User: The surface this nanobody covers on its target, a DUF3906 domain-containing protein, is a strand and a neighbouring helix. How does it sit there?

Target: MNLYRFEVTLKGNEVIHVVIAAENDEDAFRLVDVEIEKHFLKLPEIQDISLYEKKKIRKGNGFVLSRLETA

Starting binder: DVQLVESGGGLVQPGGSLRLSCAYSGSSYTINTVDWYRQAPGKERELVAGIGIGSTNYADSTNYADSVKGRFTISRDSAKNTVYLQMNSLKPEDTAVYYCNARFRFLGISYGYWGQGTQVTVSS

In silico complex, binder last:
Amino acid sequence: MNLYRFEVTLKGNEVIHVVIAAENDEDAFRLVDVEIEKHFLKLPEIQDISLYEKKKIRKGNGFVLSRLETA
Amino acid sequence: DVQLVESGGGLVQPGGSLRLSCAYSGSSYTINTVDWYRQAPGKERELVAGIGIGSTNYADSTNYADSVKGRFTISRDSAKNTVYLQMNSLKPEDTAVYYCNARFRFLGISYGYWGQGTQVTVSS
Repeated sequence: MNLYRFEVTLKGNEVIHVVIAAENDEDAFRLVDVEIEKHFLKLPEIQDISLYEKKKIRKGNGFVLSRLETA
Repeated sequence: DVQLVESGGGLVQPGGSLRLSCAYSGSSYTINTVDWYRQAPGKERELVAGIGIGSTNYADSTNYADSVKGRFTISRDSAKNTVYLQMNSLKPEDTAVYYCNARFRFLGISYGYWGQGTQVTVSS
């Protein structure tokens, strides 16, 4: 079981973070769509789903999520 | 599962050279391109160079950002599943973390894998 950190590019170049717990890469990519559907009232058009990091789920593991708009 | 391993970063003087490697492994069933990106502190990640791989008509097609044309060369060794970025005539503004990005398309969506990055520092 792993934690996956994705950045998802939507139409109009908006980028969001999506974090998924899954057994393997294929399940994690599929579950990104599921989580986006749960989150948005109007389903956005997805252009890119990119996996940035993957870690085993265990004590002490996690991600720092940076702002995508910083300078 | 796909794995990307970058290597070859380091500290180099202006005018020097470095060669970055991106080794990709796993059942890479649909990987169509491998790109190099870079991100300097306080800046957005930008495309540096890309190369087509796989069995399409785009195999071995290359593209470069204007800022690196004539100085950087992307190539691949299909026997080793490795993409290289040869960086010559390095300048301080080339200082960044360099990332390998492998991508494929399925049902109109681009899917990507990012490496962990390798630091390149160009300084006296």

Reply: Numbering each chain sequentially, the binder's CDR3 and framework W114 pair backbone to backbone with target Q47, I49 and L51. Binder tyrosines cover target F29 on the helix, and binder R103 forms a salt bridge with target D48. All structures and outcomes here are computed predictions, untested by experiment.

User: Binder I109 rests on target I49, and G112 pairs with the strand. What do I109F and G112L do?

Reply: They are expected to hurt badly. No reliable pose emerges, so crowding along the strand is only a guess.

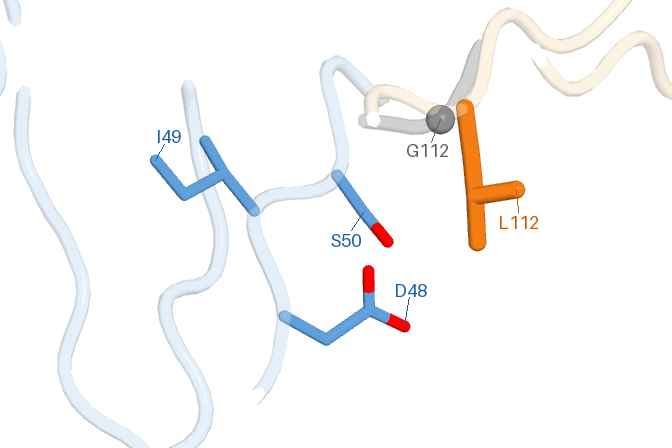
G112L beside target D48, I49 and S50, with the old side chain gray, the new orange and the target blue. These views use one predicted model apiece and draw its polar contacts as dashes; some don't hold up in repeat predictions, and the text doesn't count them.

User: What about S28T in CDR1 and L107G in CDR3, where neither original steadily touches the target?

Reply: The modelled interface is essentially unchanged. T28 only grazes target E26 and G107 makes no lasting contact. The starting design remains the baseline.

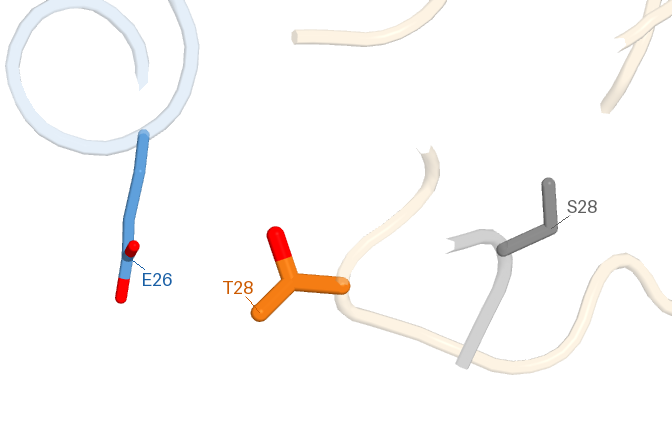
S28T near target E26, with the old binder laid onto the new pose.

User: Binder S110 hydrogen-bonds to target Q47, D48 and I49, while Y113 covers target D25, F29 and L51. And S110R with Y113L?

Reply: This candidate is predicted to bind far more weakly. Its placement is uncertain, though losing serine's hydroxyl and tyrosine's ring could both matter.

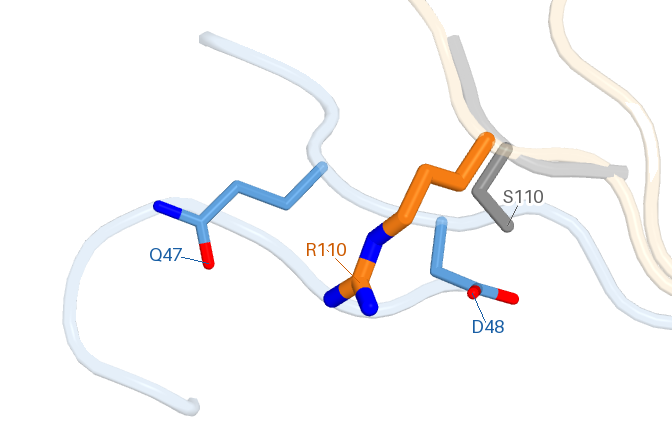
S110R beside target Q47 and D48.

User: R103Y replaces the partner of target D48, and Y111L the ring against target F29 and I49. What follows?

Reply: The modelled interface deteriorates sharply, leaving no trustworthy pose. Lost charge pairing and lost aromatic packing are both plausible causes.

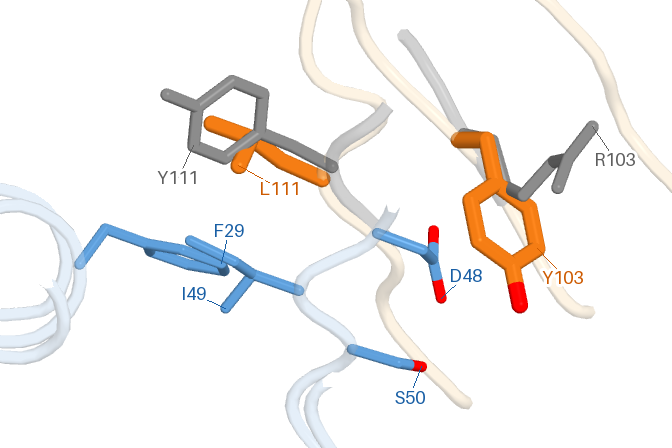
R103Y and Y111L with target F29, D48, I49 and S50.

User: How about N32D in CDR1 and I53V in CDR2, both without steady target contacts?

Reply: They are expected to help, and this becomes the baseline. Neither new residue engages the target, so contacts don't explain the gain.

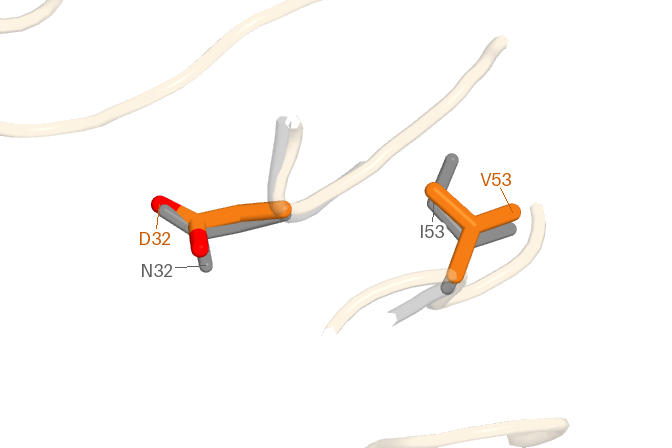
N32D and I53V, with no target residue close enough to draw.

User: And F104W with L107G, at CDR3 positions that hold no lasting contact?

Reply: The modelled interface improves greatly, and both carry forward. W104 now lies against target F29, while G107 stays clear. The larger ring's reach is the likely reason, since L107G appeared earlier without benefit, though neither replacement is tested alone.

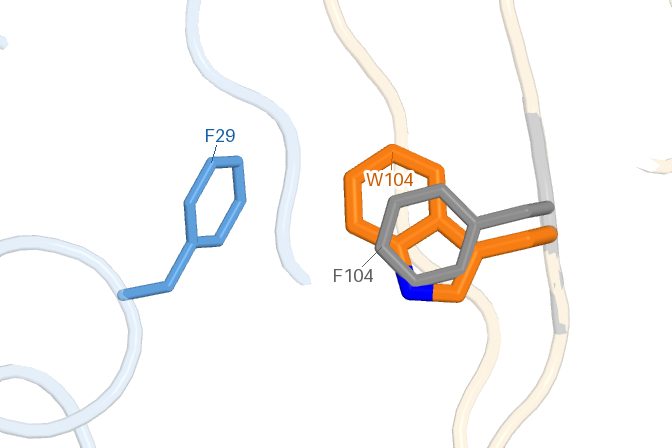
F104W beside target F29.

User: Binder I109 now touches target I46 and I49, and Y111 still meets target F29 and I49. What of I109L with Y111H?

Reply: Much weaker binding is predicted. Both keep their partners, and L109 adds target Q47, but binder S110 loses its backbone bond to Q47 and Y113 leaves target F29. Altered side-chain shapes may unsettle the strand pairing.

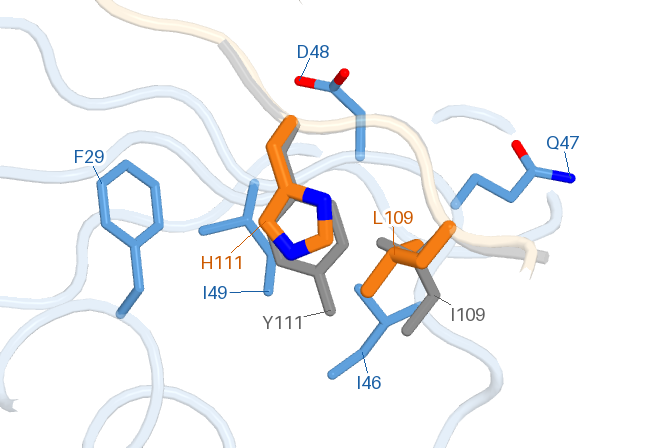
I109L and Y111H with target F29 and I46 through I49.

User: Suppose R103D replaces the arginine bridging to target D48, and Y111F trims the tyrosine on target F29 and I49?

Reply: That is expected to hurt severely, and no dependable pose is found. Aspartate might repel D48, but the lost hydroxyl could also contribute.

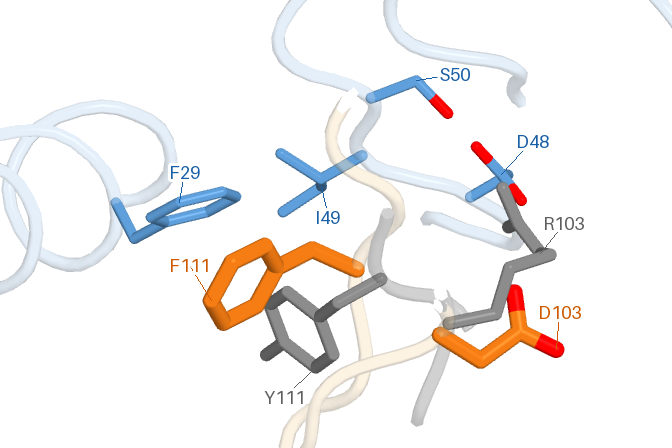
R103D and Y111F near target F29, D48 and I49, with the variant laid onto the earlier design's pose.

User: Binder W104 and Y111 both lean on target F29. What happens with W104L and Y111M?

Reply: The modelled interface deteriorates greatly. The pose is unresolved, but aliphatic chains may cover that phenylalanine less well than flat rings.

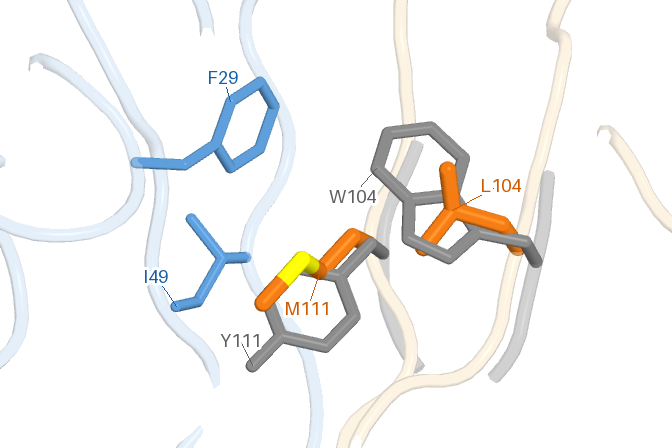
W104L and Y111M with target F29 and I49.

User: G112 pairs with target I49 and L51, and Y113 touches target F29 and L51. How do G112V and Y113L fare?

Reply: The candidate is predicted to bind much more weakly. V112 keeps the backbone bonds and presses on target S50, while L113 retains only L51. A greasy branch beside a polar residue, or reduced helix coverage, may be responsible.

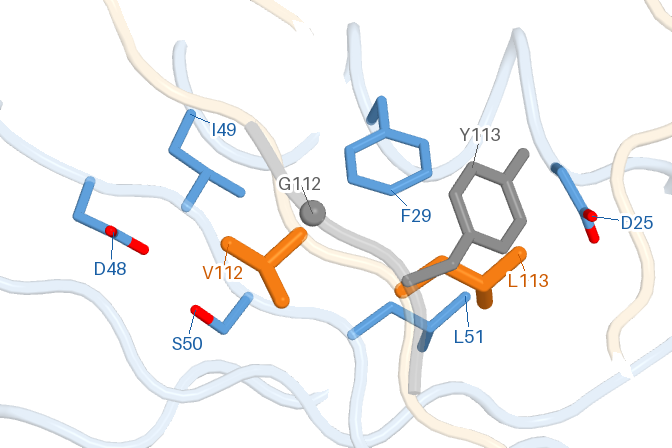
G112V and Y113L with target F29, I49, S50 and L51.

User: What about Y29F, at a CDR1 residue with no steady contact, plus G112S at that strand-pairing glycine?

Reply: Tighter binding is predicted, making this the baseline. Binder F29 settles against target E26 and F29, and S112 adds a hydrogen bond to target S50. Binder V2 gains target D25, although Y113 leaves target F29. Both the new ring packing and the compact hydroxyl could contribute.

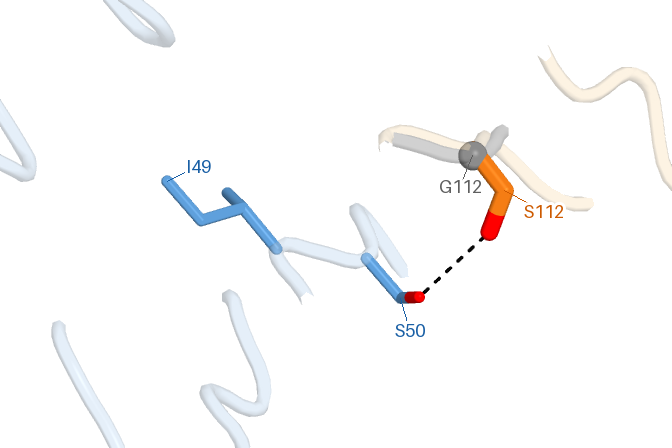
G112S beside target I49 and S50.

User: Then Y111F, on target F29 and I49, with S112L, replacing the hydroxyl bonded to target S50?

Reply: These are expected to hurt considerably. F111 keeps its partners, but L112 presses on target D48 and S50, and binder R103 and S110 lose their bonds to D48. Leucine probably intrudes on that polar network.

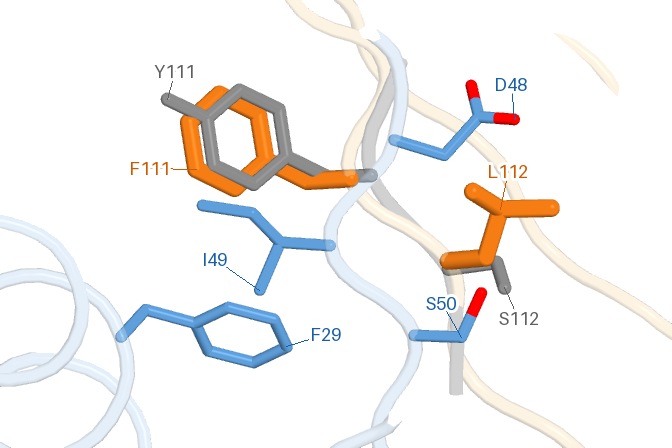
Y111F and S112L with target F29, D48, I49 and S50.

User: And Y111F, at that same ring, with Y113N, where tyrosine now touches only target L51?

Reply: The modelled interface deteriorates, though less steeply. Both keep their partners, while binder V2 loses target D25. Asparagine may suit the hydrophobic L51 poorly, or the hydroxyl of Y111 may matter.

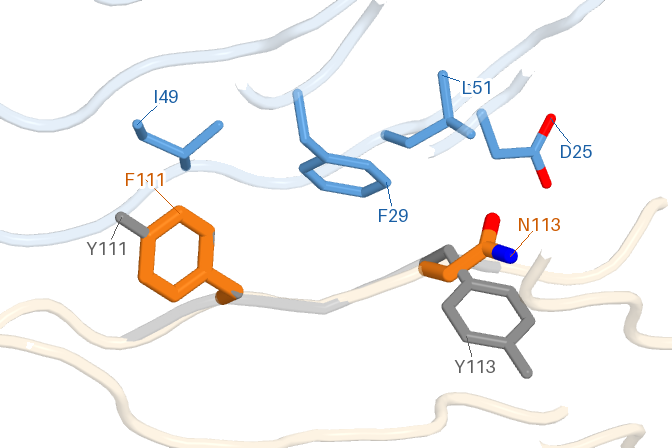
Y111F and Y113N with target F29, I49 and L51.

User: Binder S28 now hydrogen-bonds to target E26, as S112 does to target S50. What do S28N and S112N give?

Reply: Far weaker predicted binding. Both bonds survive and N112 also bonds to target D48, but binder R103 and S110 lose theirs to it. Asparagine seems to compete with D48's existing partners.

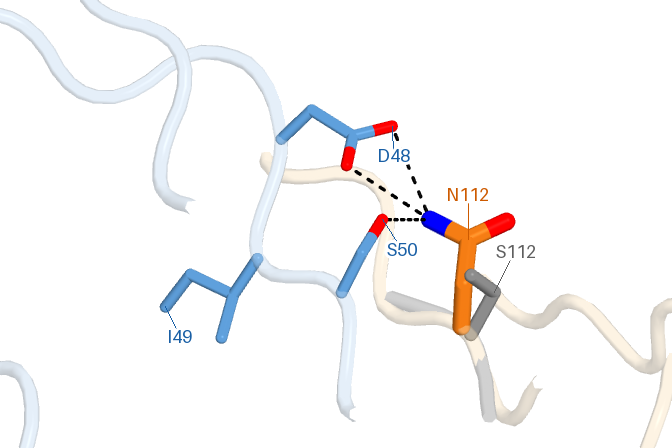
S112N beside target D48, I49 and S50.

User: How about R103Y, at the bridge to target D48, with I109Y, over target I46 and I49?

Reply: The modelled interface deteriorates markedly. Y109 additionally reaches target D33, but Y103 holds nothing and binder S110 loses its bond to D48. The extra packing apparently cannot offset those polar losses.

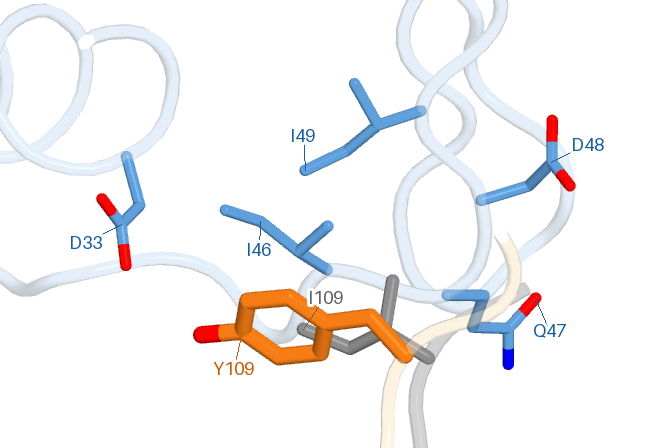
I109Y with target D33, I46 and I49.

User: R103K changes the partner of target D48, and S112A that of target S50. What results?

Reply: They are expected to hurt. K103 makes no steady contact, A112 touches S50 without a side-chain hydrogen bond, and binder S110 loses its bond to D48. Charge alone may not substitute for arginine's reach and forked tip.

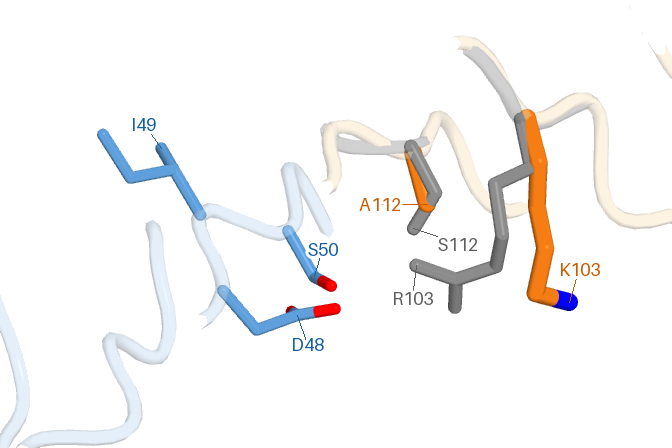
R103K and S112A with target D48, I49 and S50.

User: And Y111L, against target F29 and I49, with S112Y, beside target S50?

Reply: This candidate is predicted to bind far more weakly. L111 keeps its partners, but Y112 lies on target D48 and S50, and binder R103 and S110 again lose their bonds to D48. That suggests crowding, perhaps compounded by the missing ring at 111.

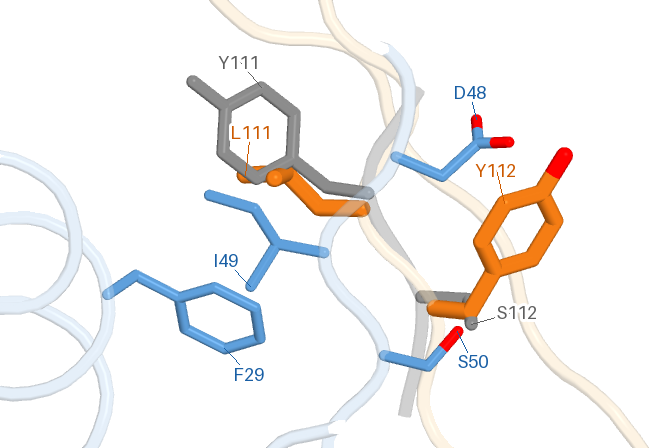
Y111L and S112Y with target F29, D48, I49 and S50.

User: What if W104F and S112G restore the original residues where the baseline touches target F29 and S50?

Reply: The modelled interface deteriorates greatly. F104 no longer reaches target F29, and G112 keeps only its backbone bonds. Either lost contact could account for the drop.

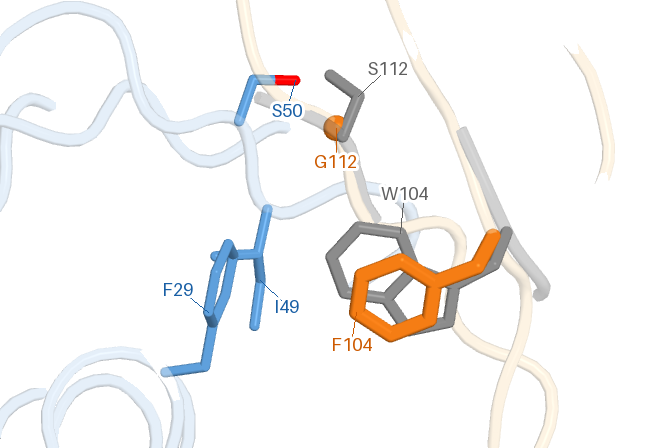
W104F and S112G with target F29, I49 and S50.

User: Which design comes out best overall?

Reply: The one carrying Y29F, N32D, I53V, F104W, L107G and G112S. It has a confidently modelled interface and is predicted to bind far more tightly than the start.

Its sequence: DVQLVESGGGLVQPGGSLRLSCAYSGSSFTIDTVDWYRQAPGKERELVAGIGVGSTNYADSTNYADSVKGRFTISRDSAKNTVYLQMNSLKPEDTAVYYCNARWRFGGISYSYWGQGTQVTVSS

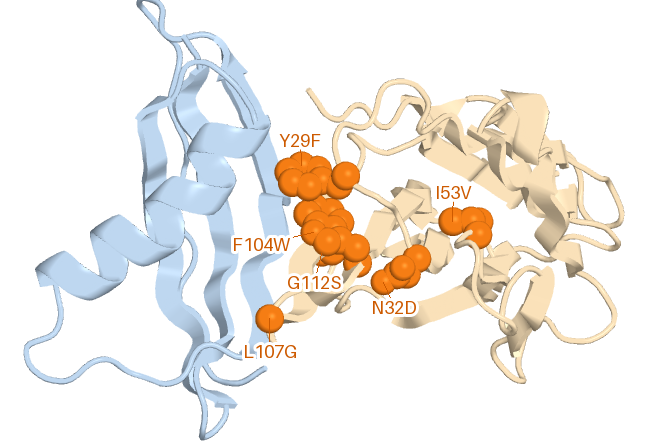
The whole final complex, target pale blue and binder pale orange, with side chains that differ from the start as orange spheres.

User: So what does this target want from a binder?

Reply: The predictions favor backbone pairing from binder S110, S112 and W114 to target Q47, I49 and L51, flanked by I109 on target I46 and I49 and by Y113 on L51. They favor aromatic rings around target F29, namely binder F29, W104 and Y111. Target D48 and S50 suit an arginine at binder 103 and small hydroxyls at 110 and 112.

They disfavor bulk at 112, giving up that arginine, and shrinking the rings. Every candidate that replaces Y111 fares worse, even with phenylalanine. Because replacements come in pairs, these single-position preferences remain inferences.